# Substitutions in a helical minibinder against YrrB

The starting design was a 77-residue minibinder modelled against the TPR repeat-containing protein YrrB, with its first two helices facing a largely helical surface. All structures here were computed, and every binding outcome was derived from them rather than measured.

Target sequence: MQEGDYEKAAEAFTKAIEENKEDAIPYINFANLLSSVNELERALAFYDKALELDSSAATAYYGAGNVYVVKEMYKEAKDMFEKALRAGMENGDLFYMLGTVLVKLEQPKLALPYLQRAVELNENDTEARFQFGMCLANEGMLDEALSQFAAVTEQDPGHADAFYNAGVTYAYKENREKALEMLDKAIDIQPDHMLALHAKKLIDPS

Starting binder sequence: MSRKQKILKKIQQLLQEANLLLKRFKNRGRTKKAKEVKEIIKELIKQQGKLANGGDYDDIEKTLKKIKKQLEEYKKQ

Backbone model:
């Protein structure tokens, strides 16, 4: 956003706040603007002001959680997303963010039900489905993981990482033929896919 | 509540909807879609400015209806 556009936006949000000082929503919208221009500390301050006015404002918690993700502060992000959930936000985007944060915190067992819900609420969310498949594989649910990876590649035939992870999963199941097939597809899509190239050499050293 | 206040409240609600989509597309790495939603946010802010400066309420409401339809299409993506 150009500097002049930001100044006009900031003026507009200030006027909206003045028109209704008791409404948390203009504060949330201003915080969202600040977050979008990487003014992260100021964004958190305006989310806090919104929460002082309405401590059940789920979108303020959700917005703050997203800021903490950008800052790679995953414990704080988890706390904010959990508060958004308790405040009544039960949509696929929140479940996706909770699931991905829990994976970042090395808690994939806890992430699994959230990623499942994200996929259920938006069956076309290819990235949520991919993350769900990775959590399933990590928990040893290999056939279920393969089902999710297959759905990802059907939705997005260029998803090299889904082919790679399917290949590795087939290798764990000792299905060498399918493993090589999937790894070759990942390499066809992304010739410099180093993990797929390495895995292929381990399986087929010739 | 005045007609002006009702329109402002609708703009604020649409801004929240658009920002949720912006976060979704950014969080999934869908950069082109995120840029498209940013343009909708700019248009909403422009309508808010028109409202504050005595713009035609019928024209503003017509534009907000178009934006709502655009956002509903993005929600399906």
């Amino acid at each position: 956003m150009q500097e002049g556009d930001y100044e006009k936006a900031a003026e507009a949000f200030t006027k909206a706040i003045e028109e209704n000082k008791e409404d948390a929503i203009p504060y949330i919208n201003f915080a969202n603007l600040l977050s979008s221009v990487n003014e992260l500390e100021r964004a958190l301050a305006f989310y806090d002001k919104a929460l002082e006015l309405d401590s059940s404002a789920a979108t303020a918690y959700y917005g703050a959680g997203n800021v903490y993700v950008v800052k790679e502060m995953y414990k704080e992000a988890k706390d904010m997303f959990e508060k958004a959930l308790r405040a009544g936000m039960e949509n696929g985007d929140l479940f996706y963010m909770l699931g991905t944060v829990l994976v970042k915190l090395e808690q994939p067992k806890l992430a699994l039900p959230y990623l499942q819900r994200a996929v259920e609420l938006n069956e076309n969310d290819t990235e949520a489905r991919f993350q769900f498949g990775m959590c399933l594989a990590n928990e040893g649910m290999l056939d279920e993981a393969l089902s999710q990876f297959a759905a990802v590649t059907e939705q997005d035939p260029g998803h090299a990482d889904a082919f790679y992870n399917a290949g590795v999963t087939y290798a764990y199941k000792e299905n060498r033929e399918k493993a090589l097939e999937m790894l070759d597809k990942a390499i066809d899509i992304q010739p410099d896919h180093m993990l797929a190239l390495h895995a292929k050499k381990l399986i087929d050293p010739s | 509540m005045s007609r002006k206040q009702k329109i402002l409240k609708k703009i604020q609600q649409l801004l929240q909807e658009a920002n949720l989509l912006l976060k979704r597309f950014k969080n999934r790495g869908r950069t082109k879609k995120a840029k498209e939603v940013k343009e909708i946010i700019k248009e909403l802010i422009k309508q808010q400015g028109k409202l504050a400066n005595g713009g035609d309420y019928d024209d503003i409401e017509k534009t907000l209806k178009k934006i709502k339809k655009q956002l509903e299409e993005y929600k399906k993506q």

Along binder helix 1, L8 lay against target E19 and L15 against target F13. Binder Q12, Q16, N19, K23 and N27 hydrogen-bonded to target N29, T59, N32 and N66, while binder L20 and K23 rested on target Y62. Binder R24 formed a salt bridge with target D93, and binder R28 with target D93 and D125.

On helix 2, binder K42 paired with target D5, binder I45 covered target A9 and F13, and binder Q48 hydrogen-bonded to the backbone of target A12.

All substitutions were in the binder. Each variant was built from and compared with the incumbent, the best design up to that point.

## L22M + R28I

L22M + R28I was predicted to diminish binding sharply, and the binder could not be placed reliably. Binder L22 had only grazed target S36, whereas R28 had bridged target D93 and D125 and lain against Y96 and E127. Isoleucine offers that acidic patch no charge, making R28I the likelier cause, though it was not tested alone.

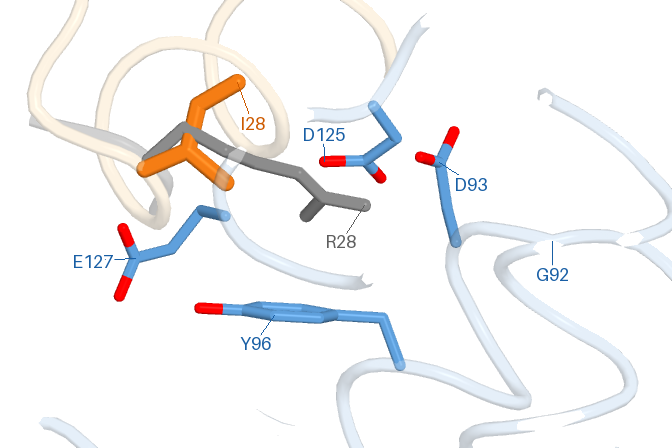
R28I is laid onto the earlier design's pose near target D93, Y96, D125 and E127, with the old side chain gray, the new one orange and target residues blue. Dashes in these pictures mark polar contacts in a single prediction; the text goes by what most predictions agree on, which may be fewer bonds.

## I45R + Q48W

With I45R + Q48W, the modelled interface deteriorated severely and no dependable pose emerged. Binder I45 had covered nonpolar target A9 and F13, with Q48 alongside at target A12. Burying a charge there or accommodating a large indole ring could each have been costly.

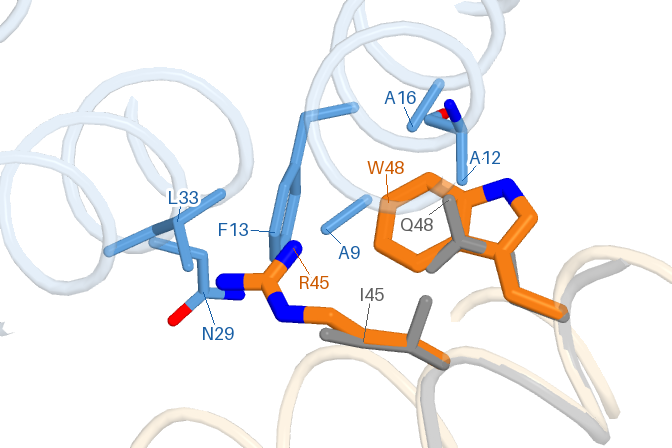
I45R + Q48W is laid onto the earlier design's pose beside target A9, A12 and F13.

## L8I + R28H

The L8I + R28H variant was expected to be a much weaker binder, and its placement was uncertain. Isoleucine changed the branching of the side chain facing target E19. Histidine, shorter than arginine and mostly neutral, probably could not sustain the salt bridges to target D93 and D125, but the two effects were not separated.

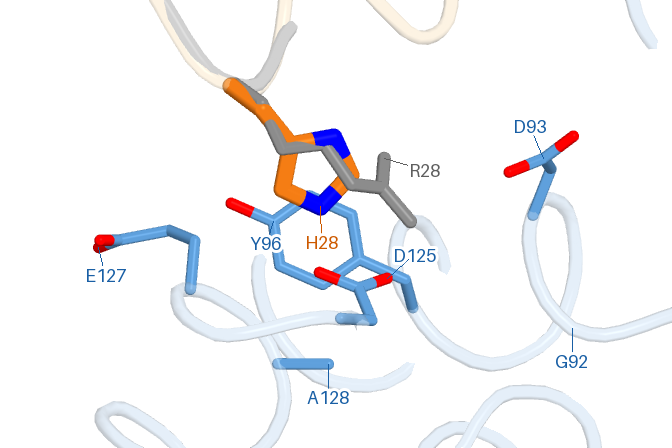
R28H is overlaid on the earlier design's pose among target D93, Y96, D125 and E127.

## L8M + L20A

L8M + L20A was also predicted to diminish binding greatly, leaving no trustworthy pose. Methionine put a more flexible chain beside target E19, and alanine removed most of the side chain that had rested on target Y62. Either change might have loosened the fit of helix 1.

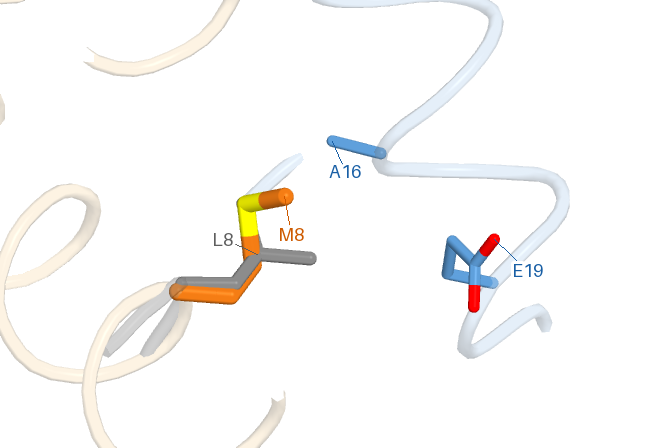
L8M is superimposed on the earlier design's pose near target A16 and E19.

## Q12Y

Q12Y alone made the modelled interface deteriorate drastically, with no credible binding arrangement. Binder Q12 had hydrogen-bonded to target N29, including through the backbone. A rigid aromatic ring was probably too bulky for this site and could not reproduce the amide's bonding geometry.

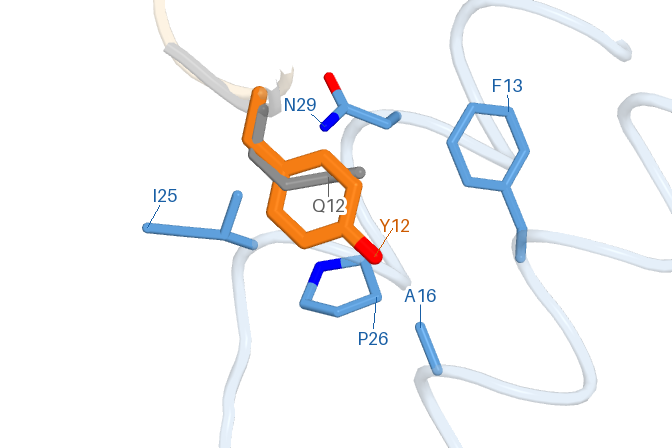
Q12Y is shown with target I25, P26 and N29.

## Q16S + R28H

Q16S + R28H gave what was expected to be a far weaker binder, without a well-defined pose. Binder Q16 had touched target I25 and hydrogen-bonded to T59, a reach serine would struggle to match. R28H again removed the arginine from the acidic patch, so the cost of Q16S itself remained unknown.

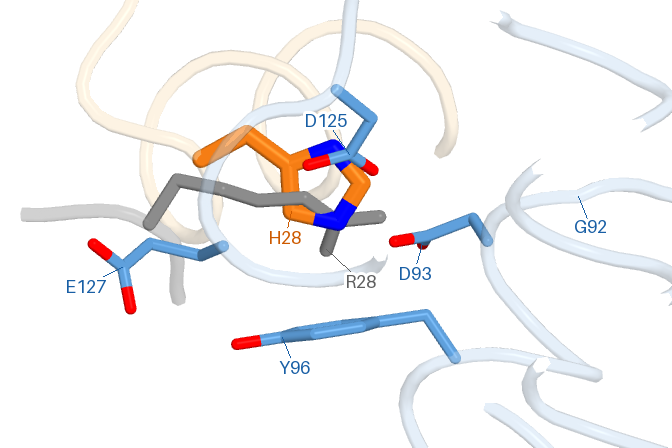
R28H appears beside target D93, Y96, D125 and E127.

## R24K

R24K was predicted to diminish binding. The lysine still touched target D93 but lost the salt bridge, and added contacts from binder Q12 and Q16 did not compensate. Since the charge was unchanged, the reach and hydrogen-bonding geometry of arginine's guanidinium group seemed to matter.

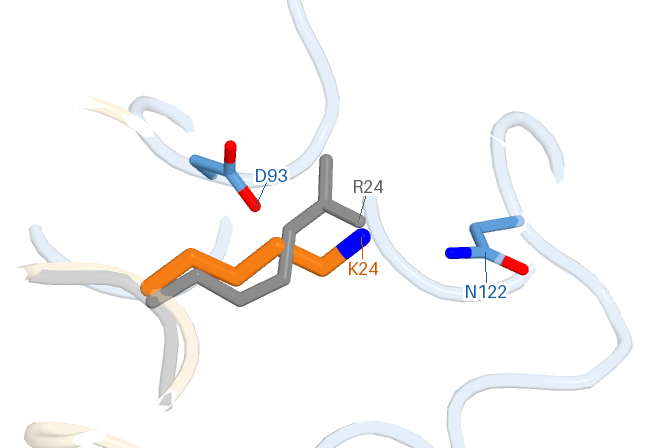
R24K is drawn with target D93 and N122.

## K38L

With K38L, the modelled interface improved greatly, and this variant became the incumbent. Binder K38 on helix 2 had just brushed target S36, and leucine made no consistent target contact. Elsewhere, binder L15 and Q16 gained contacts with target N29, and binder N27 gained a backbone hydrogen bond with target Y96. The salt bridge from binder K42 and the hydrogen bond from binder Q48 disappeared.

Contacts at position 38 did not explain the gain. Leucine may have steadied the binder's own helices.

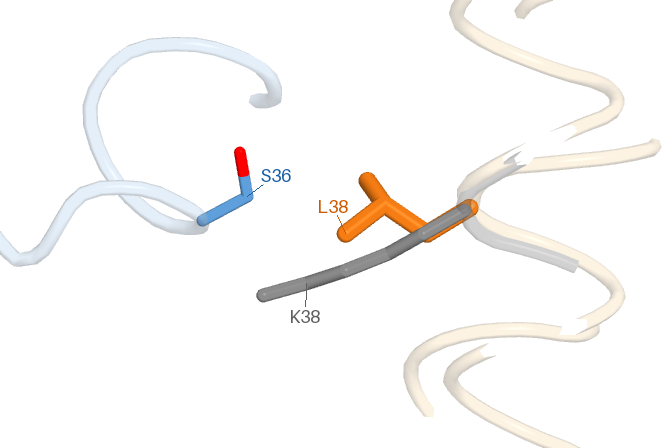
K38L is shown near target S36.

## I45K + Q48F

I45K + Q48F was expected to make a much weaker binder, and no convincing pose was found. Like I45R + Q48W, it brought a positive charge to target A9 and F13 and an aromatic ring to target A12. The same ambiguity between charge and bulk remained.

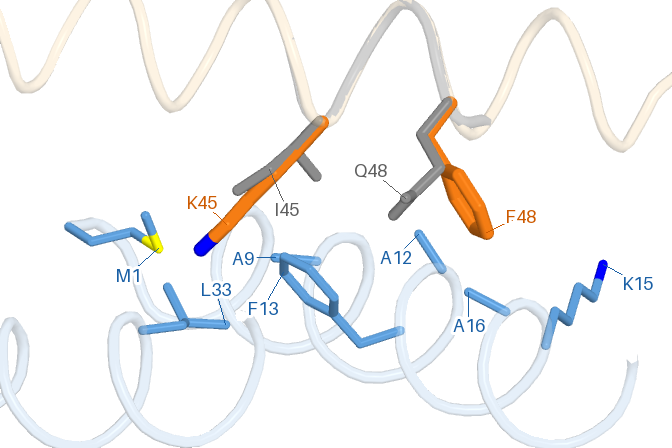
I45K + Q48F is laid onto the earlier design's pose next to target A9, A12 and F13.

## I45V

I45V left predicted binding essentially unchanged and was not carried forward. Valine kept the contacts with target A9 and F13, suggesting that a slightly smaller branched hydrophobe was enough for this patch.

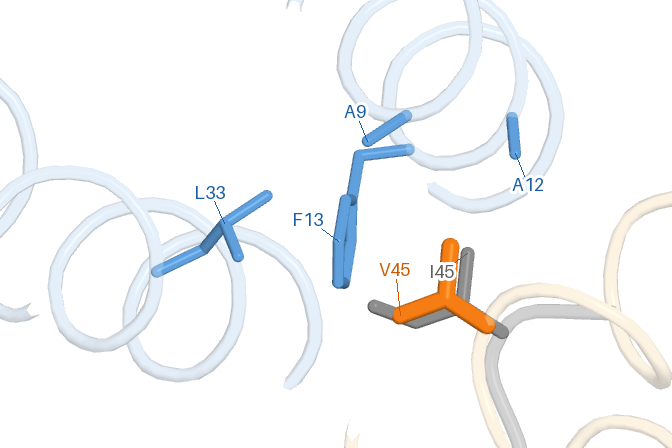
I45V is shown facing target A9, F13 and L33.

## L20I + K26Y

The modelled interface deteriorated markedly with L20I + K26Y. Binder I20 lost leucine's contact with target Y62 and only skimmed D93, while Y26 found no lasting partner where lysine had brushed target S36. Binder K23 also lost its hold on target N32 and Y62, and binder Q16 its hydrogen bond to target N29. New hydrogen bonds from binder N19 and Q48 did not offset this. A poorer fit around Y62 was a plausible cause, though K26Y could have contributed.

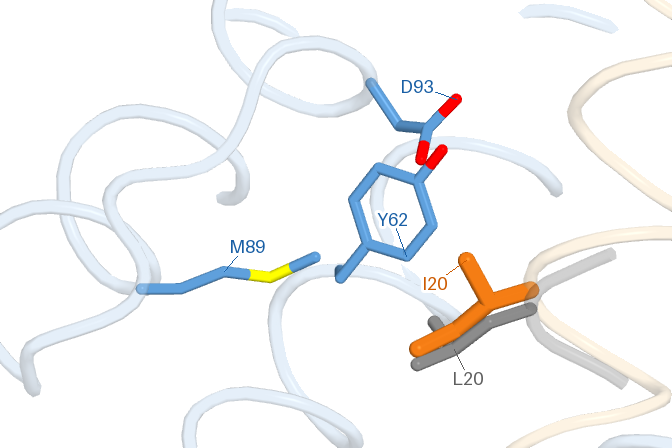
L20I is drawn with target Y62, M89 and D93.

## Q12N + I45V

Q12N + I45V was expected to bind about as well as the incumbent, which stayed in place. Asparagine preserved the hydrogen bonds to target N29 and touched target I25 instead of P26, while valine again covered target A9 and F13. Binder Q48 and A52 gained contacts without a net benefit. Unlike tyrosine, the shorter amide appeared to suit position 12.

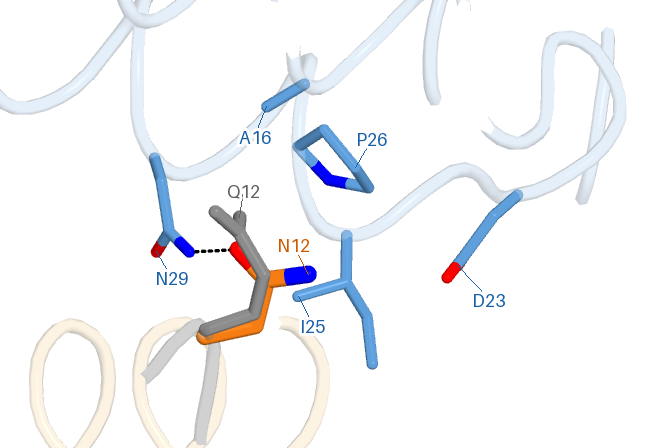
Q12N appears with target I25, P26 and N29.

## R24H + R28M

R24H + R28M was predicted to diminish binding severely, and the model no longer settled on a pose. Both arginines that had paired with target D93 were gone, along with the bridge to D125. Methionine kept some length, but the largely uncharged pair probably could not complement these carboxylates.

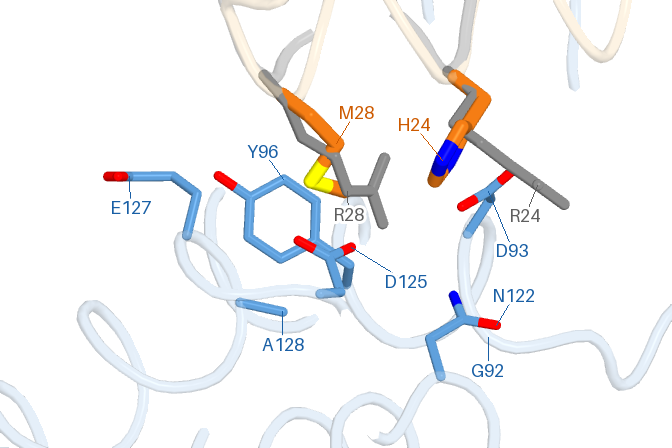
R24H + R28M is shown near target D93, Y96, D125 and E127.

## Q12N + K23F

Q12N + K23F was expected to be a stronger binder and became the incumbent, retaining K38L. Binder N12 again bonded to target N29. Binder F23 gave up lysine's hydrogen bond to target N32 but nestled against N32, Y62, G63 and N66. The ring probably filled the space beside the tyrosine and glycine better than a flexible, charged chain. Q12N had looked neutral alongside I45V, which pointed to K23F, although that substitution was never tested alone.

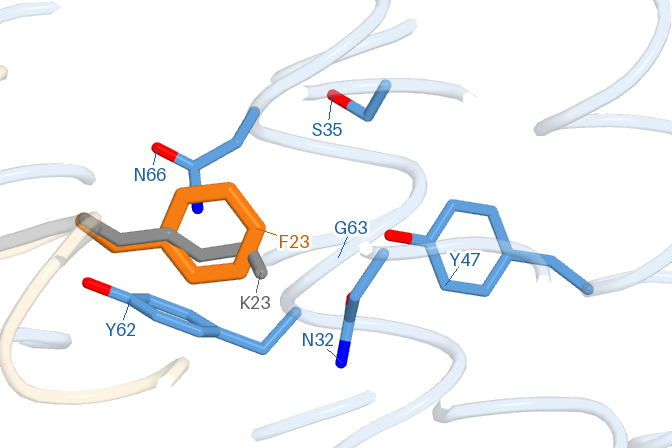
K23F is drawn among target N32, Y62, G63 and N66.

## L22A

The modelled interface was about the same with L22A, so leucine was retained. A glancing contact with target S36 vanished, and binder I45 gained one with target L33. Position 22 appeared to contribute little directly.

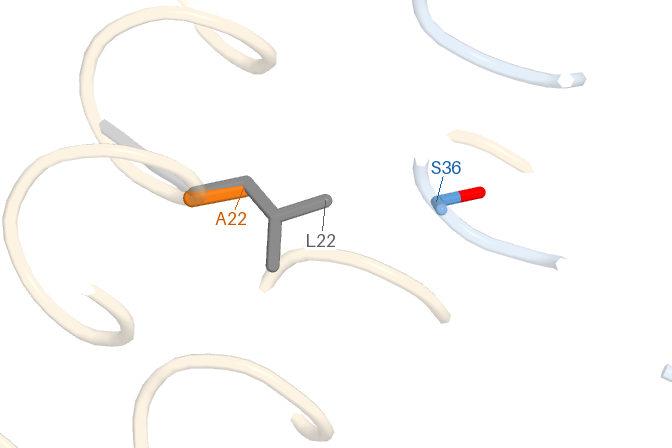
L22A is shown beside target S36.

## L15I + R28K

L15I + R28K was predicted to diminish binding. Binder I15 still touched target F13 and N29, and K28 kept the salt bridges to target D93 and D125, consistent with a role for positive charge there. Elsewhere, the salt bridge from binder K4 to target E19 and the contact from binder N12 to target I25 were lost, while binder Q16 and L20 gained contact with target T59. The contacts did not reveal which substitution was responsible.

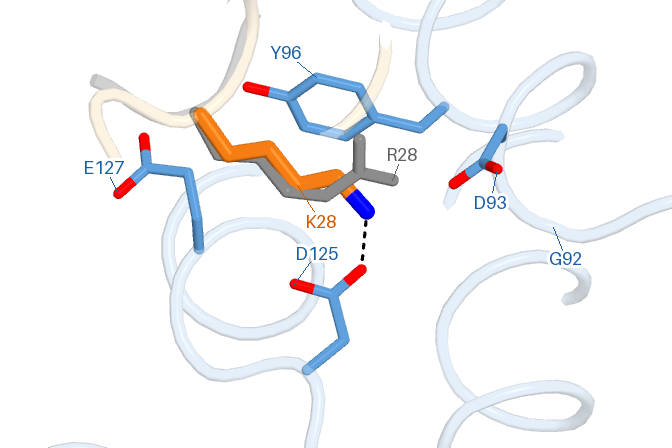
R28K appears with target D93, Y96, D125 and E127.

## N19G + Q48M

With N19G + Q48M, the modelled interface improved, and both substitutions were carried forward. Glycine gave up most of the contact with target N32, while methionine extended position 48's coverage from target A12 and F13 to A16. Binder Q16 left target I25 and gained a backbone hydrogen bond with N29, and both it and binder L20 settled against target T59. Methionine's flexible, nonpolar chain plausibly suited the alanine-rich surface, and glycine may have let helix 1 sit closer, but neither effect was isolated.

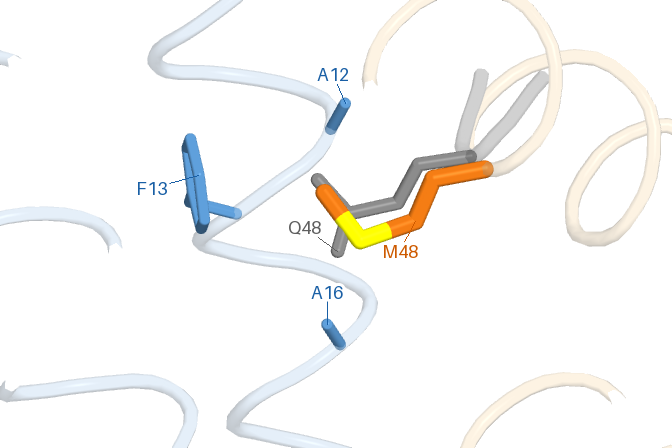
Q48M is shown against target A12, F13 and A16.

## The resulting design

The best design carried Q12N + N19G + K23F + K38L + Q48M. It was expected to be a much stronger binder than the start, and its interface was modelled with confidence.

Final binder sequence: MSRKQKILKKINQLLQEAGLLLFRFKNRGRTKKAKEVLEIIKELIKQMGKLANGGDYDDIEKTLKKIKKQLEEYKKQ

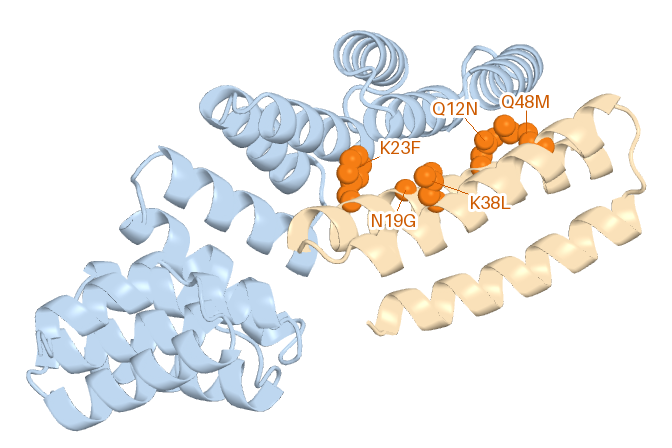
The whole final complex is shown with the target pale blue, the binder pale orange and the side chains that differ from the start as orange spheres.

## What the predictions favored

At the acidic patch around target D93 and D125, the predictions favored arginines at binder positions 24 and 28. Even lysine fell short at 24, and every variant with a largely uncharged residue at 28 lost its pose, though each carried a second substitution.

Along the rest of helix 1, they favored an amide at binder position 12 for target N29, with Q16 bonding to target N29 and T59. Around target Y62, the preferred combination was binder L20 and F23, with N27 bonding to target N66 and Y96. The best design also kept binder L8 and L15, and accommodated glycine at 19.

On helix 2, the surface formed by target A9, A12, F13 and A16 was best served by moderately sized hydrophobes: isoleucine or valine at binder position 45 and methionine at 48. Leucine at 38 was strongly favored despite making no sustained target contact.

The predictions argued against tyrosine at binder position 12, a positive charge at 45 combined with an aromatic at 48, and, less certainly, shortening or reshaping the leucine at 20.